The starting design was a 64-residue minibinder that laid its first strand alongside a strand of the target, with one face of its sheet against a neighbouring target helix. The target was the 1,6-anhydro-N-acetylmuramyl-L-alanine amidase AmpD from Hydrocoleum sp. CS-953. Plausible as they may look, all the structures and binding effects here were computed, not measured.

Target sequence: MFSPNFEPRPGGPSDVTSIIFHHTGSDNGDGTISWFQNPNSRVSAHYVVDRDAQITNMVDTNDRAWHAGISELNGRSNVNDFSIGIEIVNPDGNWSPYTEAQYQSLEWLTQDLLNKYPSITHITGHEDVALPKGRKSDPGDLFDWNRIREAAYGANPNVFPVVGAV

Starting binder: MSRLGEDFAIGRPYTLSNGILVAVVYYRDGAVAVYSKDPNFTVTEKTLEEILAVAEELKEEAER

Backbone model:
């Protein structure tokens, strides 16, 4: 199930240095998938992780998805150019808990991506890269970064990405 | 051989009837993989039937 809302990465298909976690703002995963399939939405992500933790790949990870908006990470603008966007179905991660099943899928997916792209150096949230600062609040205060950090640490012993708030 | 990092369509966690947690992953070429961190994970006739049922559901969902 692919989104039409993508383009080639300007730095090439392997220019992938970060993973960005989002919350969708709703509990409707099918609605999020349909929205990313609508060419008029002009938005997408590489993955949607639903409340039951089903992982749907919507954009080839070698391609640029449209998930970060106006953004900067580590002095580099246009975070879409060099990142993987993961949308986690949750009304608001600042007051709604993520499910255990969702964490299990995110752990697996994080390891899968670190195996594919050993060039990944940062795993962080939309709220940490969005400009101006404060424009976004996802994945929110209830997101357990320790789960992601532990999965990333075990994926490739020669790669230690920075995980969490930046 | 592990297919980690390969282009998959859809994946799902599933707890087998023996209590072991697996990830069932459907790839775009029609292959299915099962991943588990549990050292006691083995495939029996019963758990194979469960895995195949999950894989069929994933295939149908990927085609929707």
């Amino acid at each position: 199930m692919f989104s039409p809302n993508f383009e080639p990465r300007p730095g090439g298909p392997s220019d992938v240095t970060s993973i960005i976690f989002h919350h969708t703002g709703s509990d409707n995963g099918d609605g999020t998938i349909s929205w990313f399939q609508n060419p008029n939405s002009r938005v997408s992500a590489h993955y949607v992780v639903d409340r039951d933790a089903q992982i749907t790949n919507m954009v080839d990870t070698n391609d640029r998805a449209w998930h970060a908006g106006i953004s900067e990470l580590n002095g580099r603008s246009n975070v879409n150019d060099f990142s993987i966007g993961i949308e986690i179905v949750n009304p608001d991660g600042n007051w709604s808990p993520y499910t255990e099943a969702q964490y299990q899928s995110l752990e697996w997916l994080t390891q899968d991506l670190l195996n594919k792209y050993p060039s990944i150096t940062h795993i962080t949230g939309h709220e940490d890269v969005a400009l101006p600062k404060g424009r976004k609040s996802d994945p929110g205060d209830l997101f357990d970064w320790n789960r992601i950090r532990e999965a990333a640490y075990g994926a490739n012993p020669n790669v230690f990405p920075v995980v969490g708030a930046v | 051989m592990s297919r980690l990092g390969e282009d998959f369509a859809i994946g799902r966690p599933y707890t087998l009837s023996n209590g072991i947690l697996v990830a069932v992953v459907y790839y775009r070429d029609g292959a299915v993989a099962v991943y588990s961190k549990d050292p006691n994970f083995t495939v029996t006739e019963k758990t194979l039937e469960e895995i195949l049922a999950v894989a069929e559901e994933l295939k149908e969902e990927a085609e929707r």

The binder's Ala9 and Gly11 made backbone hydrogen bonds with the target's Asn57 and Ile55, while its Leu4, Phe8, Val25 and Tyr35 gathered around the target's Trp108. Every swap below was made in the binder, on the running best at the time.

Round 1 was Pro13Met, in the first strand, where the proline rested on the target's Ala53. Per the model, binding moved sharply upward, and this became the running best. Methionine reached the target helix at Gln104, Ser105 and Trp108, probably covering surface that proline was too short to reach. Nearby, the binder's Asp7 gained hydrogen bonds to the target's Thr61, while Leu4 and Phe8 gave up some packing.

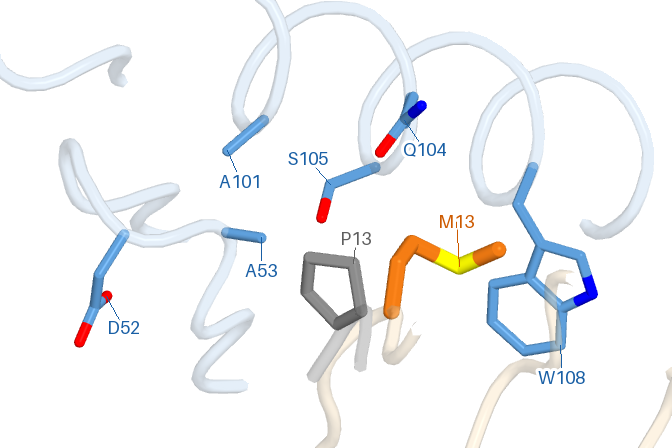
Pro13Met near the target's Ala53, Gln104, Ser105 and Trp108, with the old side chain gray, the new one orange and target residues blue. These views use one predicted model apiece and draw its polar contacts as dashes; the discussion ignores those that don't recur across predictions.

Round 2 tried Asp7Asn. This loop aspartate bonded to the target's Thr61 and formed a salt bridge with Lys116, but also lay near the negative Asp60. The swap was predicted to improve binding, and it was carried forward. Asparagine kept the hydrogen bonds to Thr61 and packed against Asn57 and Asp60. My reading is that removing the repulsion, with the same shape retained, was worth more than the salt bridge.

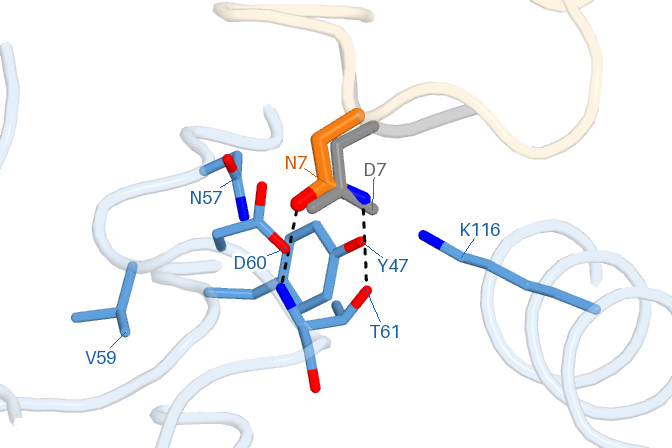
Asp7Asn among the target's Asn57, Asp60, Thr61 and Lys116.

Next came Ala62Trp, in the binder's helix, where alanine only grazed the target's Met1. The predicted effect was weaker binding, so alanine stayed. Tryptophan did pack on Met1, and the contacts don't explain the decline.

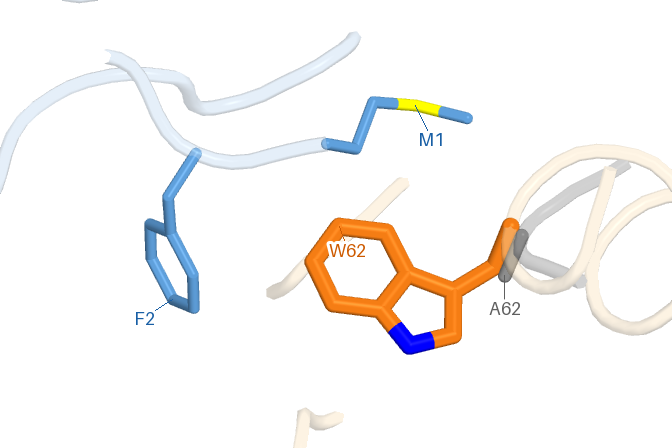
Ala62Trp beside the target's Met1 and Phe2.

Round 4 introduced Phe8Thr, replacing a loop ring that nestled against the target's Tyr47, Ile55 and Trp108. What came out was a steep decline in predicted binding, with no reliable placement of the binder. A small, partly polar threonine presumably could not fill that hydrophobic site.

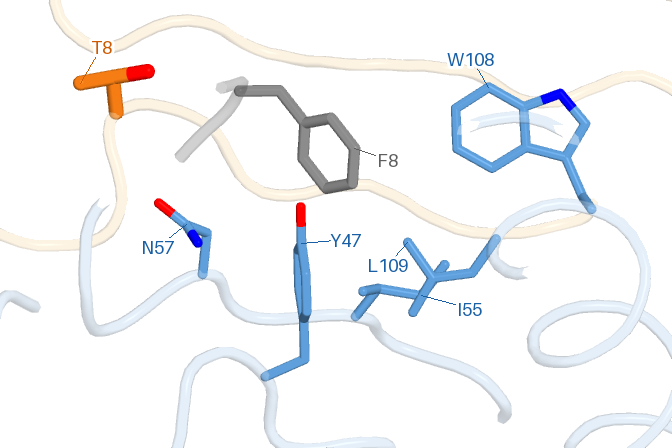
Phe8Thr laid onto the earlier pose, with the target's Tyr47, Ile55 and Trp108.

Ala9Gly altered a strand residue whose backbone paired with the target's Asn57. Upon this swap, the modelled complex formed far less readily, and its arrangement was uncertain. Glycine can make the same backbone bonds, so I suspect its flexibility undermined the strand that presented them.

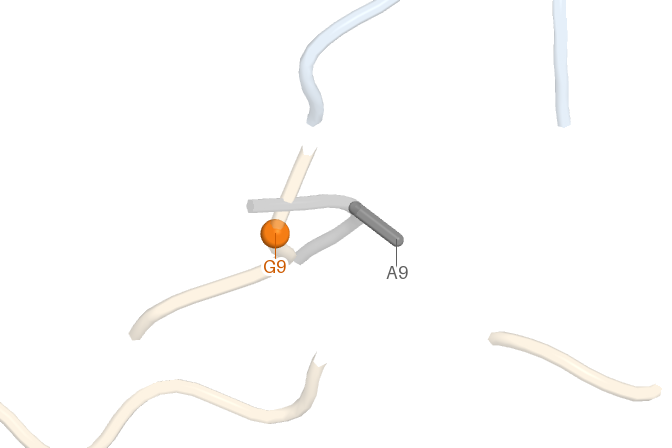
Ala9Gly laid onto the earlier pose, with no target residue near enough to draw.

Round 6 was Arg12Pro, in the same strand, where arginine leaned on the target's Ala53. What it produced was much weaker predicted binding and no trustworthy pose. Proline has no backbone NH and restricts the chain's angles, so it may have distorted the strand right beside the pairing residue Gly11.

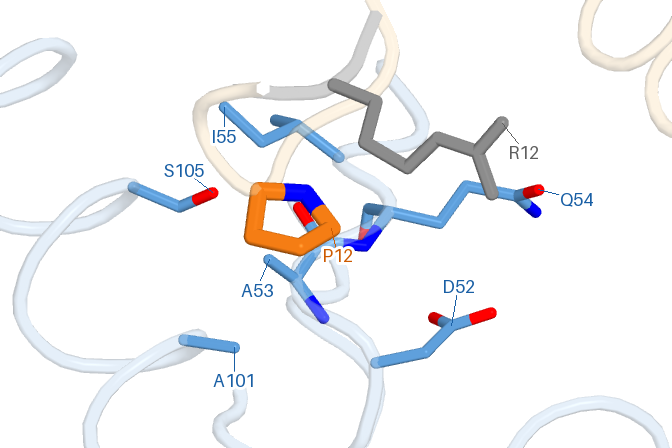
Arg12Pro laid onto the earlier pose, near the target's Ala53, Gln54 and Ile55.

Tyr35Val replaced a third-strand ring lying against the target's Trp108. Relative to the running best, computed binding moved neither clearly up nor down, and tyrosine was retained. Valine hardly reached Trp108, suggesting that this contact was dispensable. Elsewhere, the binder's Arg12 gained a hydrogen bond to the target's Gln54 and Gly5 lost one to Lys116, so some compensation was possible.

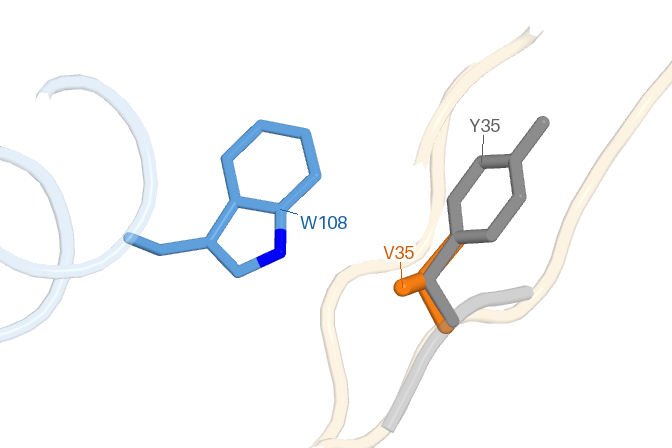
Tyr35Val next to the target's Trp108.

Round 8 tested Asn7Ser. The asparagine packed on the target's Asn57 and Asp60 and bonded to both the backbone and side chain of Thr61. This swap was predicted to impair binding badly. Serine merely brushed Asn57 and Asp60 and lost the bonds to Thr61, apparently being too short to span the gap.

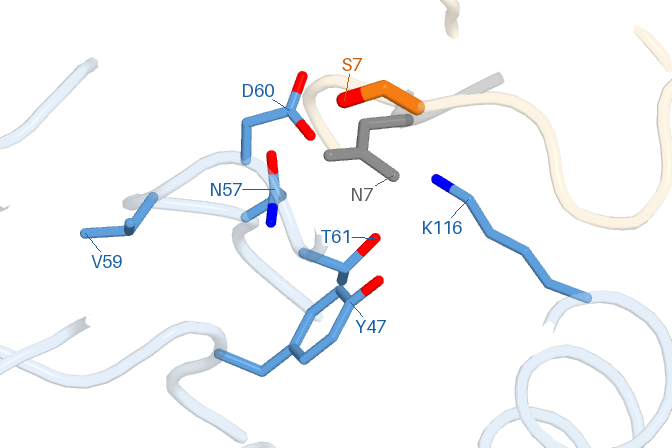
Asn7Ser with the target's Asn57, Asp60 and Thr61.

Phe8Glu again replaced the ring held by the target's Tyr47, Ile55 and Trp108. The expected effect was far weaker binding, and no convincing complex emerged. Burying a carboxylate among these residues would mean stripping away its water with little in return.

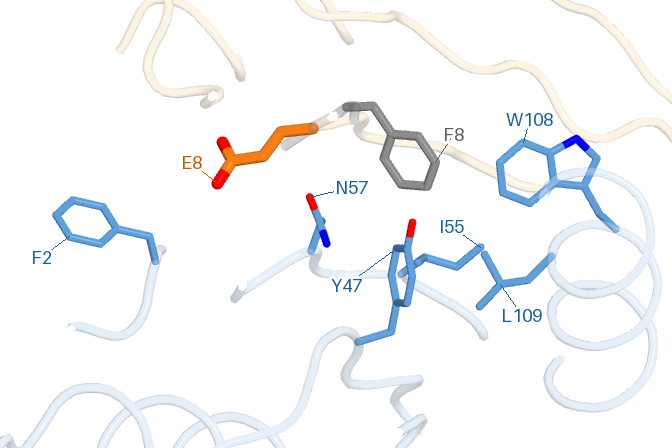
Phe8Glu laid onto the earlier pose, among the target's Tyr47, Ile55, Trp108 and Leu109.

Round 10 brought in Asn7Tyr, exchanging the amide that bonded to the target's Thr61 for a large ring. The result was a heavy drop in predicted binding, with the binder's position left in doubt. Tyrosine was probably too bulky to fit where asparagine had.

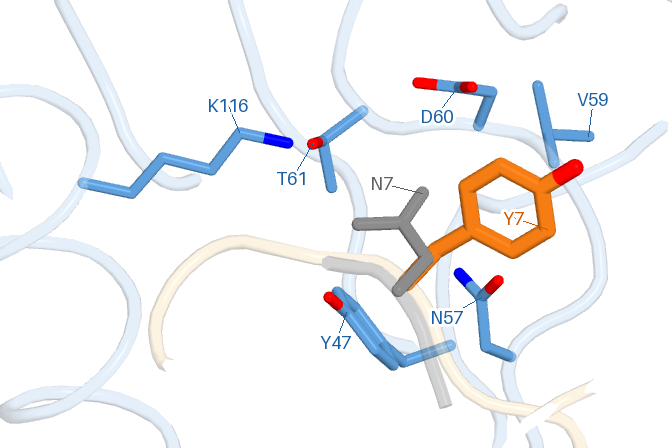
Asn7Tyr near the target's Asn57, Asp60, Thr61 and Lys116.

Glu61Asp shortened a side chain in the binder's helix that sat near the like charge of the target's Asp30. With it, the modelled complex formed about as readily, so glutamate stayed. Aspartate packed on the target's Gln54, but that touch, with the negative charge still present, seemingly added little.

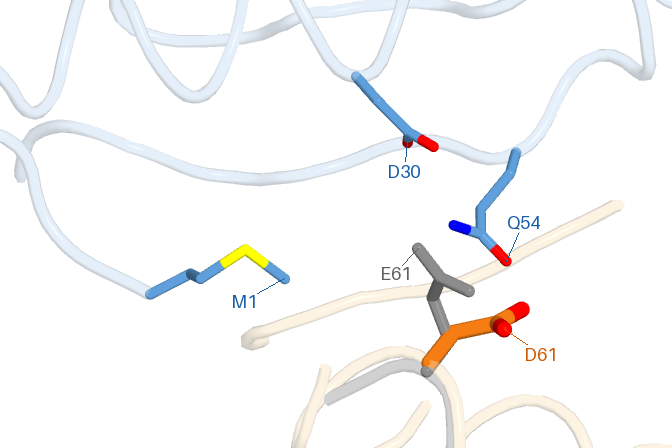
Glu61Asp with the target's Asp30 and Gln54.

Round 12 was Asn7Thr, again replacing the amide that lay against the target's Asn57 and Asp60 and bonded to Thr61. It produced weaker predicted binding. Threonine still packed on Asn57 and hydrogen-bonded to Thr61 and Lys116, but missed Asp60 and the backbone of Thr61. That partial substitution may explain why it cost less than serine or tyrosine.

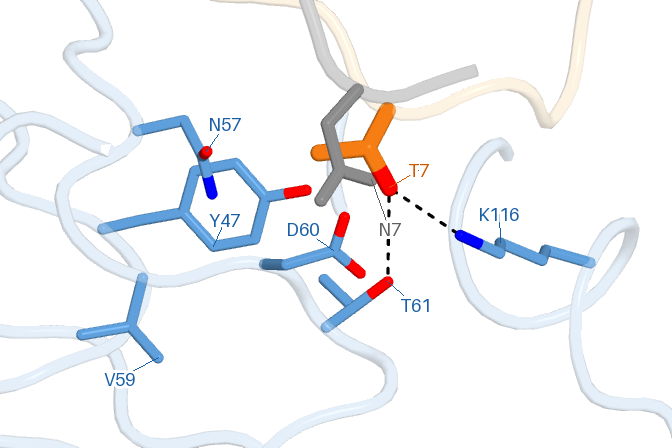
Asn7Thr among the target's Asn57, Asp60, Thr61 and Lys116.

Asn7His put an imidazole in place of the same link to the target's Thr61. Per the model, binding fell well below the running best. Histidine touched only Asp60. Although it can donate and accept hydrogen bonds, its ring apparently could not point them where the amide had.

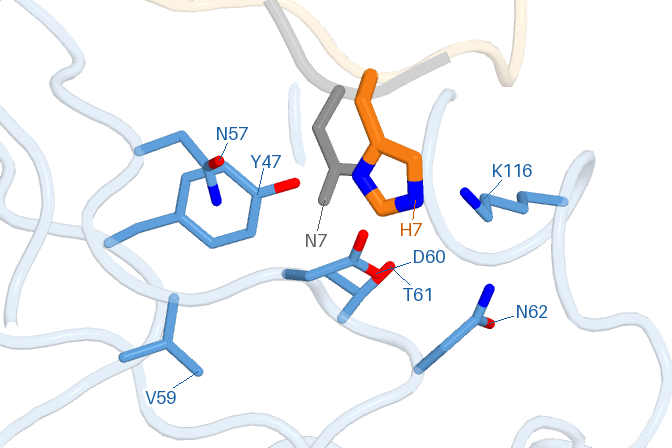
Asn7His beside the target's Asn57, Asp60 and Thr61.

Round 14 tried Leu21Arg in the second strand, where leucine packed on the target's Gln104. It was predicted to impair binding severely, and no dependable pose was found. A long, charged side chain may have been hard to accommodate where a compact nonpolar one met the helix.

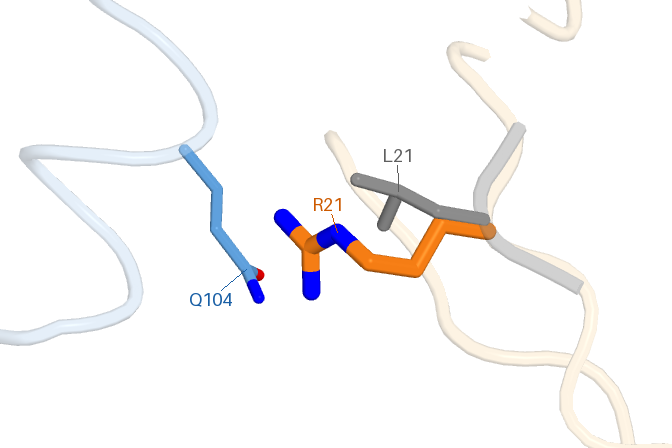
Leu21Arg laid onto the earlier pose, by the target's Gln104.

Ile10Tyr changed the residue between the binder's Ala9 and Gly11, which rested on the target's Gln54. The computed effect was that binding got weaker. Tyrosine moved to the target's Phe2 and Thr56. The binder's Arg12 gained a salt bridge to Asp52 and a hydrogen bond to Gln54, while Asn7 lost its packing on Asn57. Those gains did not pay off, perhaps because branched isoleucine suited the strand better.

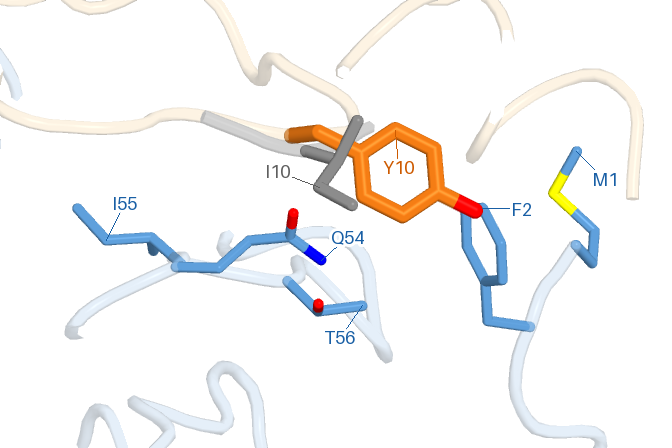
Ile10Tyr with the target's Phe2, Gln54 and Thr56.

Round 16 introduced Phe8Tyr, adding a hydroxyl to the ring seated against the target's Tyr47, Ile55 and Trp108. What followed was a large decline in predicted binding and no credible placement. Taken with threonine and glutamate, this suggested a snug nonpolar site with little tolerance for even one extra polar group.

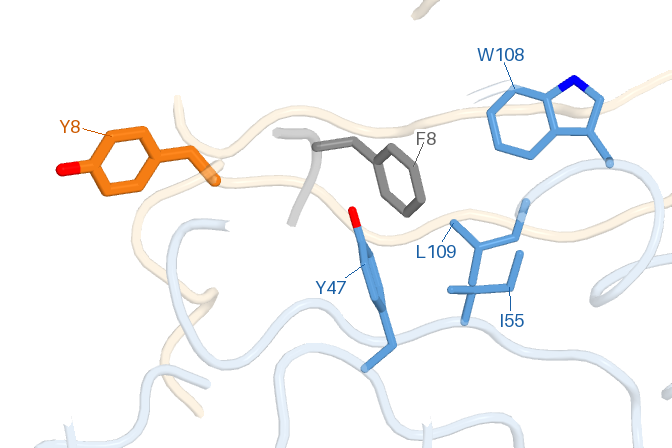
Phe8Tyr laid onto the earlier pose, among the target's Tyr47, Ile55, Trp108 and Leu109.

Arg28Tyr replaced a loop arginine that packed on the target's Phe2 and bonded to both the backbone and side chain of Asn57. Upon the swap, the modelled complex formed less readily. Tyrosine kept a bond to the side chain of Asn57 but lost the one to its backbone, along with the packing on Phe2. The binder's Asn7 also shifted, trading the backbone of Thr61 for bonds to Asp60 and Lys116. Arginine's reach and multiple donors probably served this spot better.

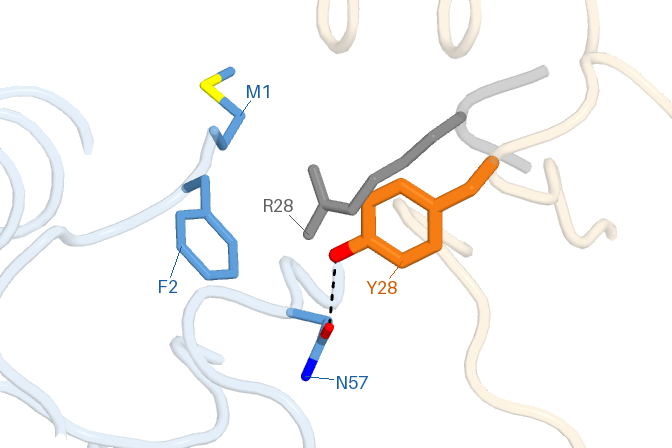
Arg28Tyr near the target's Phe2 and Asn57.

Round 18 was Met13Lys, at the side chain lying across the target's Gln104, Ser105 and Trp108. It produced far weaker predicted binding, with the pose unresolved. Lysine is similarly long and flexible, so the likely trouble was its charged tip in a partly buried space.

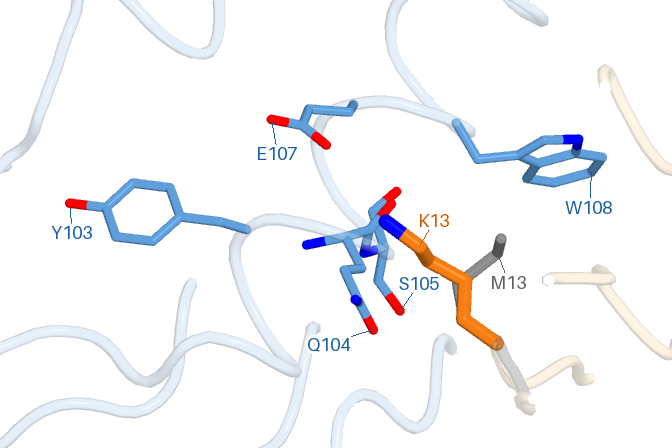
Met13Lys laid onto the earlier pose, with the target's Gln104, Ser105 and Trp108.

Glu61Arg reversed the charge that sat near the target's Asp30. Relative to the running best, modelled binding moved upward, and the swap was kept. Arginine both packed on and hydrogen-bonded to the target's Gln54. Since aspartate had touched Gln54 without benefit, the gain plausibly came from the hydrogen bond, the friendlier charge near Asp30, or both.

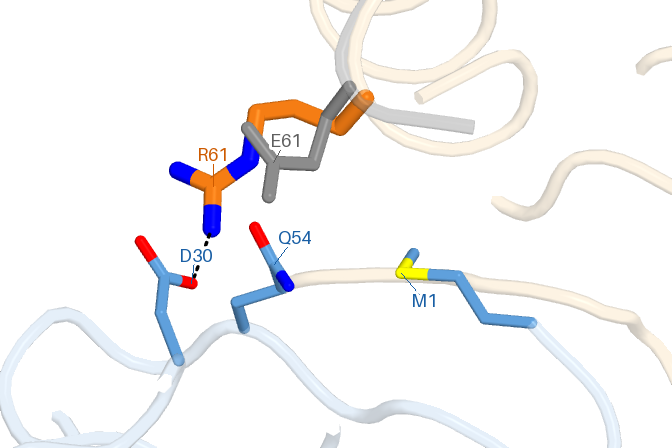
Glu61Arg with the target's Asp30 and Gln54.

The best design overall therefore carried Pro13Met, Asp7Asn and Glu61Arg. It was predicted to bind far better than the start, with a confidently modelled interface that also included a salt bridge from the binder's Arg64 to the target's Asp30.

Final binder: MSRLGENFAIGRMYTLSNGILVAVVYYRDGAVAVYSKDPNFTVTEKTLEEILAVAEELKERAER

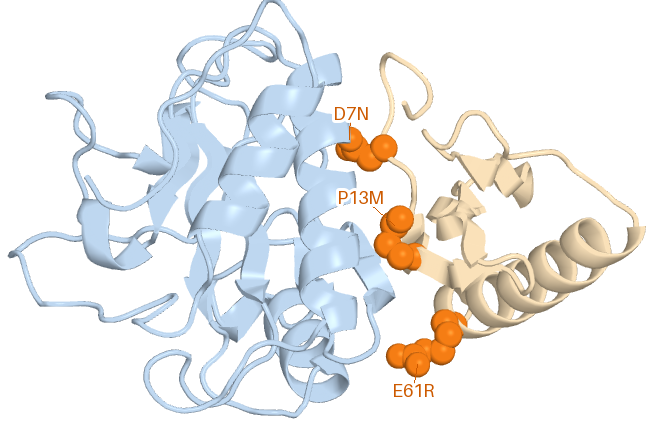
The final complex, with the target pale blue, the binder pale orange and side chains that differ from the start as orange spheres.

For this target, the predictions favor a well-formed edge strand, with binder positions 9 and 11 pairing to the target's Asn57 and Ile55, and nonpolar side chains facing the helix around Trp108. That means phenylalanine at binder position 8, methionine at 13 and leucine at 21, while the ring at 35 seems optional. On the polar side, they favor asparagine at 7 for the target's Thr61, arginine at 28 for Asn57 and Phe2, and arginine at 61 for Gln54.

They argue against glycine at binder position 9, proline at 12, polar groups at 8, positive charge at 13 or 21, and acidic side chains near the target's Asp60 or Asp30. Position 7 appears to need the amide's particular size and shape, and larger aromatics at 10 or 62 are disfavored even though they make new contacts.